Q: The target is a pyruvate carboxyltransferase domain-containing protein from Bacillales.

Target sequence: MNKLWLEDTTLREGEQSPGVSFNLEEKVQIAKYLDSVGVTAIEVGTPAMGGPETEAISAILNAGISARLIGWNRGRKSDLEASFACGLNSVHIGLPASDHHLQNKFEKSREWVVETMQELVQYAKSQGAWVSVSAEDSGRAEEDFLVHYAKAAKEAGADRMRCSDTIGILTPFKAHDLFRKISIESGLPIMAHMHNDFGLATANTLAAVKGGATHVHFTVNGLGERAGLAPIDEVLLGLIKHNQIDLNVNLSLLKELSEYVSVASGRPISKNKAVTGDAMFAHESGIHVDGVLKIPEAFEPYPPELVGGERKIVIGKHSGSNAILYILHKHNVNAQRDELEKVVEQVRYKAVTSKQEITDEEVISIYEEYKQVRLT

Starting minibinder: GLSPAERYRERFRAGWPELSKEEREAALLIVRHGRTKEAFFDFMARRQEAGRGDSSAAELLADARRFLR

Co-folded model of the target and the binder:
């Protein structure tokens, strides 16, 4: 019975990564992947930008996507009008909540932002829309003000409030407590939107849900401003495995989705990235390789196929004869373990010298060279 | 018709299922080396024009590494 609102913002927040720009066809393909994963909603862009942005939003609207499609809007009626003109009937309104932003960027009072938010919510509701509002920079906003803002949003008819940790400064304990307070005292559904400036975005998202958040925001590969947002793969796995929430999602698409977005965005996936990095199911050391080949769950937190990944045996400095024998037999090279002592030694020297993985072909070549020397 | 590069671009736009596993690995390798998806399309087109379109998976990845040099 534990149902969360799973919302991806790759096409809006993710595109705010410097140098990232998706073309229309890529946006449609990403939306289709996200729909196949089973996300609840997709934040598809900013209609007020016009031109290519609204063309892409129109294409997504016509792609047969079952997820809810949400347009992002500044706190302006004309932005909302642009969202409705594109055919969106679900809108998000971005407004500041911290004194830092209100005083220094907008030169406006807290009272102004609440009144502006309520007027825009009421307008959008009068148009029949589903309406989300943000408290941008919530990590630096006063908690009592956030509660007041959430109550005012509910009074105006907002369907949800997004609490955005805009500069990624929350910790999991603070996120838990903040979201508990706002959720309990306002009674409004609260979304966690967590930036990764200190590497805490995923943990803060899981903690916010534990505290009472019912909506979560994420991007493919963690794309977003600066250090990005909580990555979809980490959030989904974390919610299922650690928060123990039953989600109706297709995790087996996660690796493929991450790879597509990596190529489309030009942003490589770090080899050691959690869940979707190439090292996630790669095993090199002799103890781990022997164990994994016999009993995979001894050294893997879940099977690689759960997330569309693949186990890999890596040959390098820490490889023993079992790993080398495995590679040789995989390529139909008839070798026995007792003839590999010198081969292991040569592989280790080459790995240290080159500072790279030893390819299967290089392993075979070393074996054949050693075999030929023995026969002469 | 479409040029070889335009054909690979069109296949990428249709999604990952239109690319083989080896073609996907080559694209990821190229992006990992700081190059663009357009470099991948150019690489694939050059291979096809050179008559190497039927080469093995190992040859595809070896060719990609040479292209990145």
């Amino acid at each position: 019975m534990n149902k969360l609102w799973l919302e991806d913002t790759t096409l809006r927040e993710g595109e705010q990564s410097p140098g990232v720009s998706f073309n229309l066809e890529e946006k449609v393909q990403i939306a289709k992947y996200l729909d196949s994963v089973g996300v609840t909603a997709i934040e598809v862009g900013t209609p007020a930008m016009g031109g290519p942005e609204t063309e892409a939003i129109s294409a997504i609207l016509n792609a047969g996507i079952s997820a809810r499609l949400i347009g992002w809007n500044r706190g302006r009626k004309s932005d909302l009008e642009a969202s409705f003109a594109c055919g969106l009937n679900s809108v998000h309104i971005g407004l500041p909540a911290s004194d830092h932003h209100l005083q220094n960027k907008f030169e406006k009072s807290r009272e102004w932002v609440v009144e502006t938010m309520q007027e825009l919510v009421q307008y959008a509701k009068s148009q029949g829309a589903w309406v989300s509002v943000s408290a941008e920079d919530s990590g630096r906003a006063e908690e009592d003000f956030l509660v007041h803002y959430a109550k005012a949003a509910k009074e105006a008819g907002a369907d949800r409030m997004r609490c955005s940790d805009t500069i990624g400064i929350l910790t999991p304990f603070k996120a838990h407590d903040l979201f508990r307070k706002i959720s309990i005292e306002s009674g409004l559904p609260i979304m966690a939107h967590m930036h990764n400036d200190f590497g805490l975005a995923t943990a803060n998202t899981l903690a916010a849900v534990k505290g009472g958040a019912t909506h979560v925001h994420f991007t493919v590969n963690g794309l977003g401003e600066r250090a990005g947002l909580a990555p979809i793969d980490e959030v989904l796995l974390g919610l299922i495995k650690h928060n123990q929430i039953d989600l109706n999602v297709n995790l087996s698409l996660l690796k493929e989705l991450s790879e597509y977005v990596s190529v489309a965005s030009g942003r490589p996936i770090s080899k050691n990235k959690a869940v979707t990095g190439d090292a996630m199911f790669a095993h090199e050391s002799g103890i781990h390789v022997d164990g994994v080949l016999k009993i995979p769950e001894a050294f893997e937190p879940y099977p690689p196929e759960l997330v569309g990944g693949e186990r890999k045996i890596v040959i390098g400095k820490h490889s023993g004869s079992n790993a080398i024998l495995y590679i040789l037999h995989k390529h139909n090279v008839n070798a026995q373990r007792d003839e590999l002592e010198k081969v292991v030694e040569q592989v280790r020297y080459k790995a240290v010298t080159s500072k790279q993985e030893i390819t299967d072909e290089e392993v075979i070549s070393i074996y054949e060279e050693y075999k030929q020397v023995r026969l002469t | 018709g479409l040029s070889p590069a335009e054909r690979y671009r069109e296949r990428f736009r249709a999604g990952w299922p239109e690319l083989s596993k080896e073609e996907r690995e080559a694209a990821l390798l190229i992006v990992r080396h700081g190059r663009t998806k357009e470099a991948f399309f150019d690489f694939m087109a050059r291979r096809q024009e050179a008559g190497r379109g039927d080469s093995s998976a190992a040859e595809l990845l070896a060719d990609a590494r040479r292209f990145l040099r």

A: All structures and binding outcomes here are computed, not measured.

Q: In the binder's second helix, Lys21 forms a salt bridge with target Glu310, and Ala27 rests on target Val263. Assume K21R/A27L were introduced. Is binding predicted to drop?

A: Yes, it is predicted to drop, so the start remains the reference. No reliable bound arrangement emerges. Leucine may crowd a spot that suits alanine, though the arginine could also be responsible.

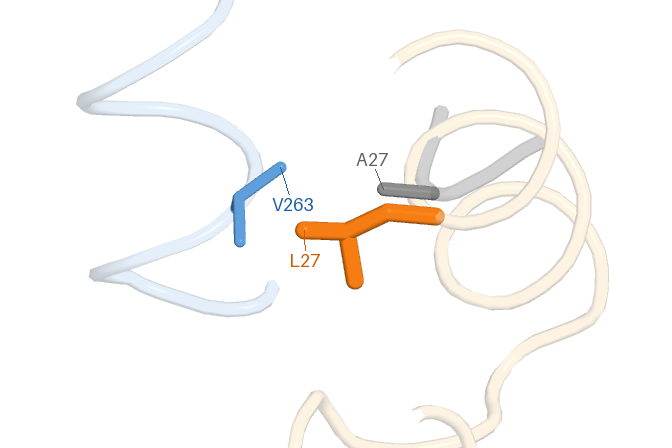
A27L beside target Val263, with the old side chain gray, the new one orange and target residues blue. Only one of the repeated predictions is pictured each time, with dashes for its possible hydrogen bonds; the discussion ignores those that don't recur across predictions.

Q: Binder Glu22, also in helix 2, has no lasting contact with the target. Does E22A sacrifice binding strength?

A: No, predicted strength improves, and this becomes the reference. Ala22 makes no steady contact either, so contacts don't explain the gain. Shedding a negative charge might help near this glutamate-rich surface.

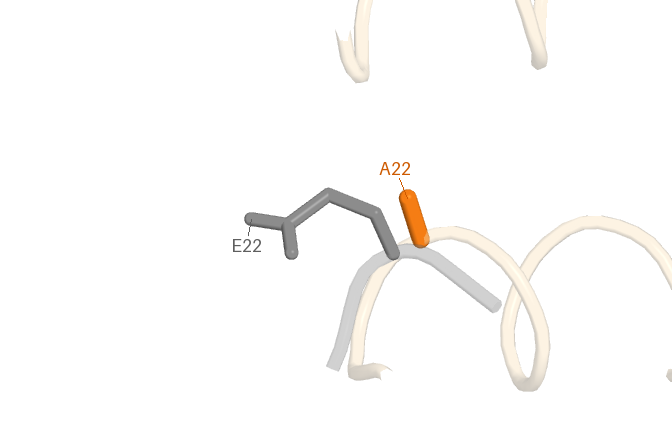
E22A, with no target residue near enough to draw.

Q: Binder Phe12, in helix 1, lies against target Glu26, Tyr260, Val263 and Ala264, with a backbone hydrogen bond to Tyr260. Binder Ala39, in helix 3, has no steady contact. Is F12W/A39T a help, a hindrance, or neither?

A: A predicted hindrance, so the reference stands. Trp12 keeps those neighbors and hydrogen-bonds to Glu26, but the Tyr260 bond goes, as does one between binder Trp16 and target Glu259. Thr39 stays uninvolved. The larger ring may disturb the fit, though it isn't tested alone.

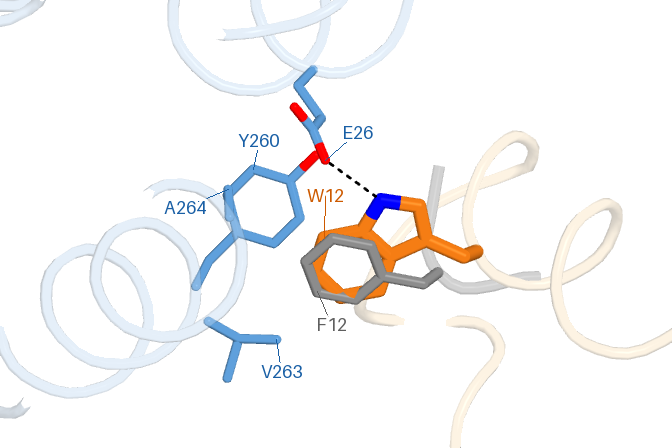
F12W among target Glu26, Tyr260, Val263 and Ala264.

Q: Binder Gly15, in a loop, grazes target Gln29 and Tyr260, while Arg65 in helix 4 makes no lasting contact. With G15R/R65Q, is binding predicted to drop?

A: Yes, sharply, and neither edit is kept. The binder has no convincing modelled placement. The loop may need glycine's small size or backbone freedom, but R65Q could contribute.

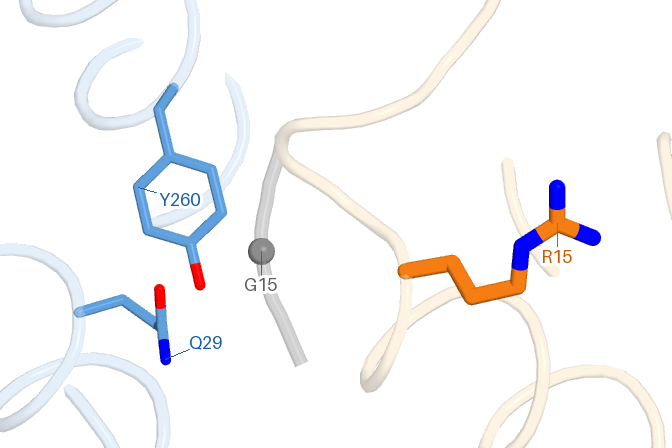
G15R overlaid on the earlier pose, near target Gln29 and Tyr260.

Q: Binder Ala27 touches target Val263. Binder Lys37, in helix 3, forms a salt bridge with target Glu26 and a hydrogen bond to the backbone of Ala264. Does A27K/K37A sacrifice binding strength?

A: Yes, a great deal of predicted strength, so both are discarded. The complex becomes uncertain. Alanine cannot make Lys37's polar bonds, and Lys27 brings a long, charged chain to a hydrophobic contact; either could account for it.

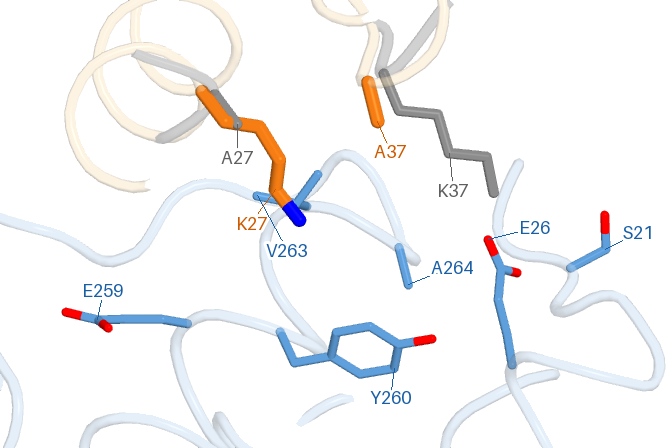
A27K/K37A overlaid on the earlier pose, near target Glu26, Val263 and Ala264.

Q: Binder Gly15 skims target Gln29 and Tyr260, and Leu28 in helix 2 leans on target Glu259 and Val263. What is your verdict on G15R/L28R?

A: A major predicted hindrance, leaving the reference unchanged. No dependable pose appears. Arginine might pair with Glu259, but probably covers Val263 less well than leucine. G15R's presence leaves the cause open.

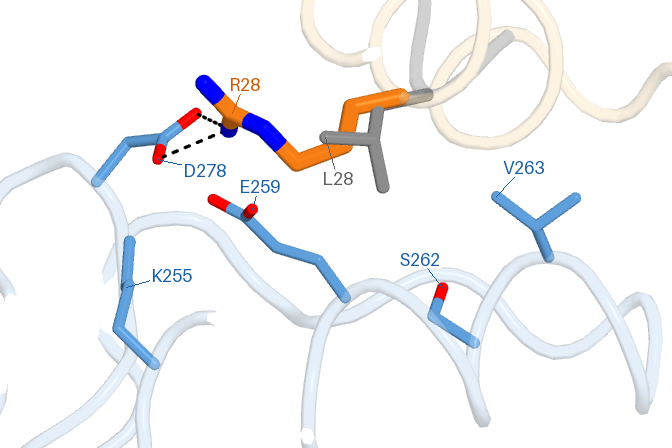
L28R near target Glu259, Ser262 and Val263.

Q: Assume F12L alone replaced the binder ring that meets target Glu26, Tyr260, Val263 and Ala264. Is binding predicted to drop?

A: Yes, steeply, so Phe12 stays. The binder's position is no longer well defined. Leucine is hydrophobic too, which suggests this site also needs the breadth of a flat aromatic ring.

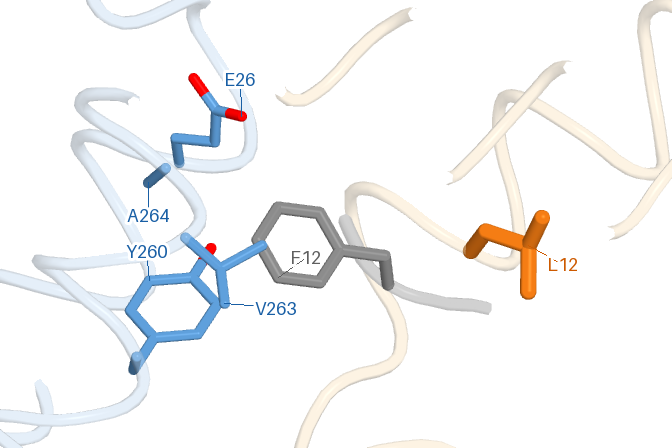
F12L among target Glu26, Tyr260, Val263 and Ala264.

Q: Binder Arg13, in helix 1, lies along target Asn23 and Glu25. Does R13F cost binding strength?

A: Yes, predicted strength falls, and the edit is dropped. Phe13 keeps both neighbors and reaches Glu26, while binder Arg24 gains a salt bridge to target Glu256. However, binder Phe12 loses Glu26, Ala264 and its bond to Tyr260. The new ring seems to unseat the one next door.

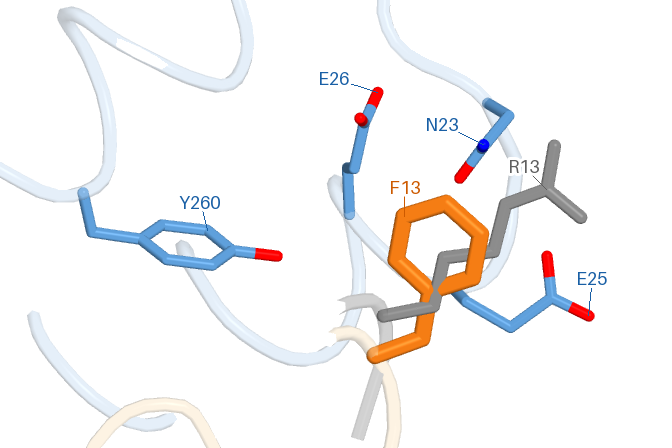
R13F near target Asn23, Glu25, Glu26 and Tyr260.

Q: What about L28P, where the binder's leucine covers target Glu259 and Val263: help, hindrance, or neither?

A: A severe hindrance in the prediction, so Leu28 stays. No trustworthy complex forms. Proline lacks the backbone hydrogen that a helix uses for bonding, so it likely distorts helix 2 while also giving up leucine's reach.

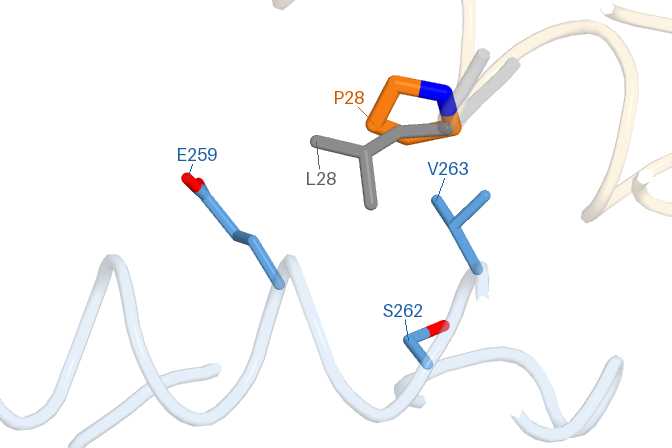
L28P overlaid on the earlier pose, near target Glu259, Ser262 and Val263.

Q: Binder Arg13 touches target Asn23 and Glu25, and Gly15 brushes target Gln29 and Tyr260. Suppose R13H/G15R were introduced. Is binding predicted to drop?

A: Yes, greatly, and the reference holds. His13 touches Glu25 and Glu26 and hydrogen-bonds to Tyr260, while Arg15 finds no steady partner. Binder Phe12 loses the same contacts as with R13F, again suggesting that a ring at 13 displaces it. Every variant with G15R fares much worse, though that edit never appears alone.

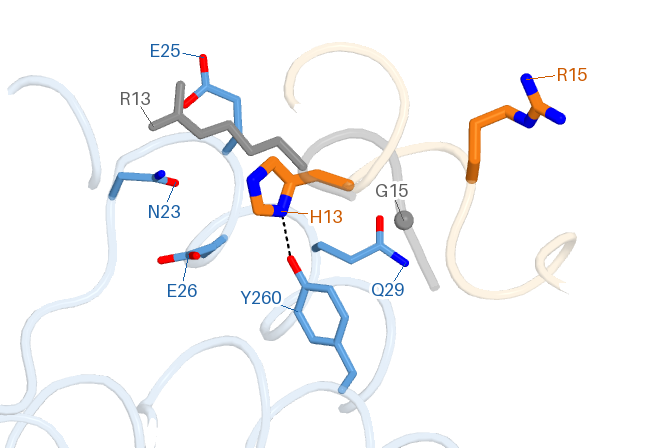
R13H/G15R near target Asn23, Glu25, Glu26, Gln29 and Tyr260.

Q: Binder Phe12 sits against target Glu26, Tyr260, Val263 and Ala264, and the loop's Pro17 only brushes target Tyr33 and Glu256. Does F12Y/P17H sacrifice binding strength?

A: No, predicted strength improves, making this the new reference. Tyr12 hydrogen-bonds to Glu26 and keeps its packing except on Ala264, though the Tyr260 bond goes. His17 rests against Glu256 and hydrogen-bonds to it. Binder Arg13 and Trp16 gain backbone hydrogen bonds to target Gln29, while Trp16 loses Glu256 and its bond to Glu259.

Both new side chains offer hydrogen-bond donors to glutamates, a plausible benefit. But Trp12 also bonded to Glu26 in a variant that fared worse, so that bond guarantees nothing, and neither edit can take sole credit.

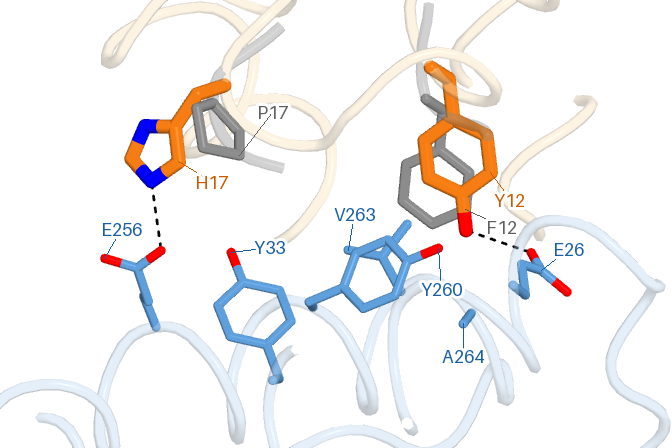
F12Y/P17H near target Glu26, Tyr33, Glu256, Tyr260 and Val263.

Q: Neither binder Ile30 in helix 2 nor Met44 in helix 3 steadily touches the target. What is your verdict on I30F/M44L?

A: A predicted help, and both join the reference. The new residues also stay off the target, but binder Val31 now reaches target Arg267, and binder Lys37 reaches Val263. Repacking within the binder may seat these helices better; the two edits' shares are unknown.

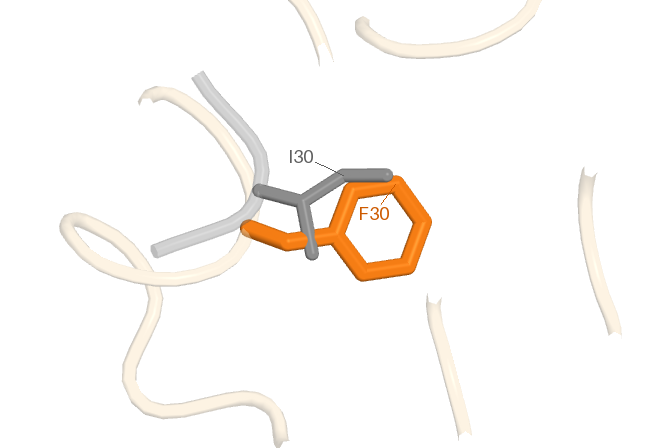
I30F, with no target residue close enough to show.

Q: Assume L28Y replaced the binder leucine on target Glu259 and Val263. Is binding predicted to drop?

A: Yes, substantially, so the reference stays. The docking becomes unreliable. Together with the arginine and proline variants, this suggests a space suited to a medium-sized, nonpolar, helix-friendly residue.

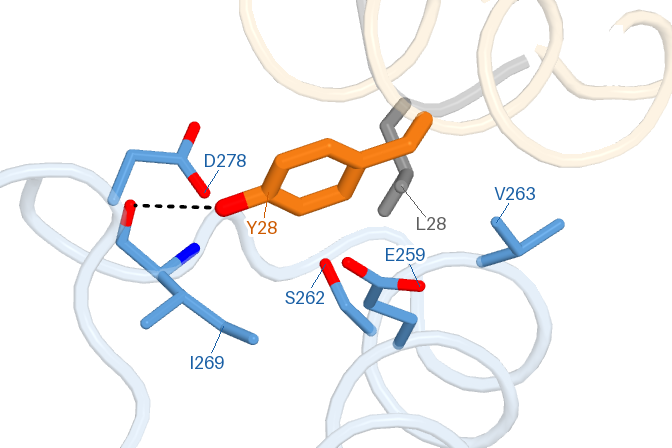
L28Y near target Glu259, Ser262, Val263, Ile269 and Asp278.

Q: Binder Trp16, in the loop, spreads over target Glu259, Tyr260 and Val263, with a backbone hydrogen bond to Gln29. Does W16L give up binding strength?

A: Yes, the predicted loss is large, and the edit is set aside. Leu16 shifts onto target Glu26, Tyr260, Val263 and Ala264, and binder His17 meets Gln29. Binder Tyr12 loses Glu26 and Tyr260. The smaller residue apparently slides into Tyr12's place, disrupting both positions.

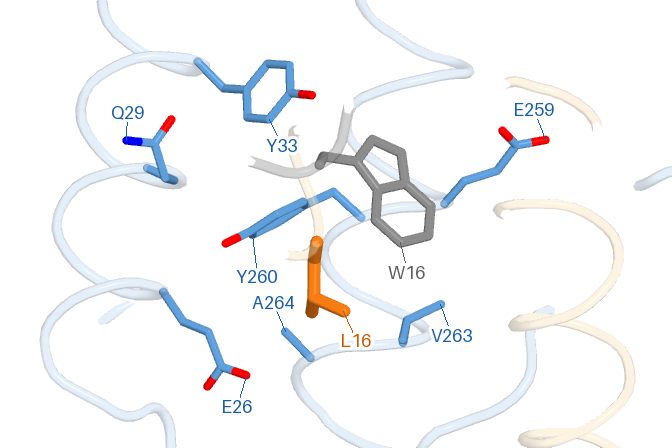
W16L near target Glu26, Gln29, Glu259, Tyr260, Val263 and Ala264.

Q: Binder Trp16 covers target Glu259, Tyr260 and Val263. Binder Arg32, in helix 2, touches target Lys271 and forms a salt bridge with Asp278. Is W16Y/R32W a help, a hindrance, or neither?

A: A large predicted hindrance, so neither is kept. No credible bound position emerges. Tyrosine offers less surface than tryptophan, and Trp32 cannot form the salt bridge, so either edit may be responsible.

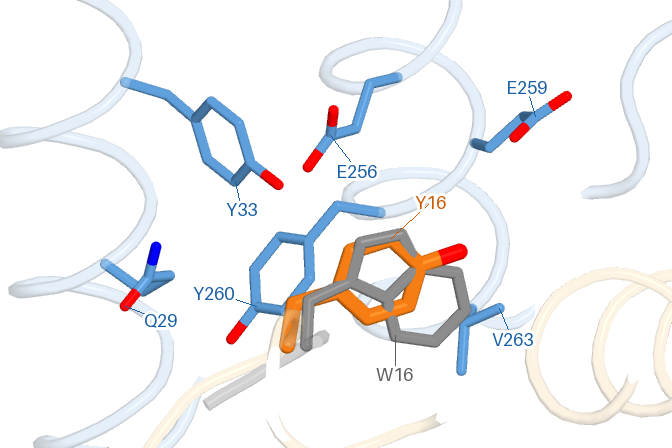
W16Y near target Gln29, Glu259, Tyr260 and Val263.

Q: Which design is best overall?

A: The one carrying F12Y/P17H/E22A/I30F/M44L. It is predicted to bind far better than the start, with a confidently modelled interface.

Final sequence: GLSPAERYRERYRAGWHELSKAEREAALLFVRHGRTKEAFFDFLARRQEAGRGDSSAAELLADARRFLR

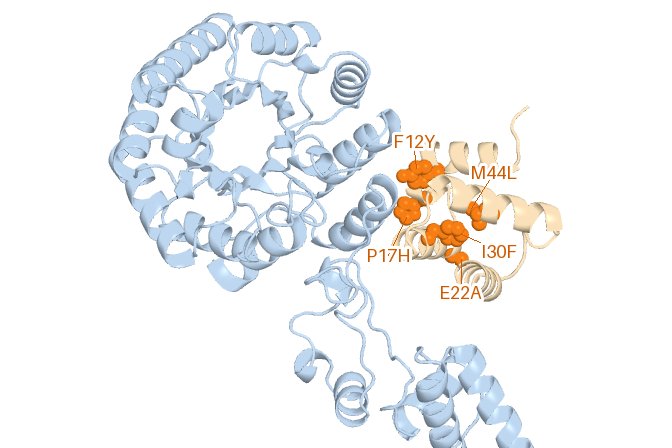
The final complex, with the target pale blue, the binder pale orange and the changed side chains as orange spheres.

Q: What does this target want from a binder?

A: The predictions favor close hydrophobic cover of target Tyr260 and Val263. On the binder, that means a single aromatic ring at 12 (tyrosine in the best design), tryptophan at 16 and leucine at 28, supported by compact Ala27 and Val31.

Around that patch, they favor positive charges and hydrogen-bond donors facing the target's acidic residues: binder Lys37 and Tyr12 with Glu26, Arg13 beside Glu25, His17 with Glu256, Lys21 with Glu310, and Arg32 with Asp278. Most of these pairings are not tested individually. Away from direct contact, they favor Ala22 and the Phe30/Leu44 pair.

They disfavor leucine at 12 or 16, rings at 13, and proline or tyrosine at 28. On the evidence of paired edits only, it also seems best to avoid tryptophan at 12, arginine at 15 or 28, larger residues at 27, and losing the charge at 32 or 37.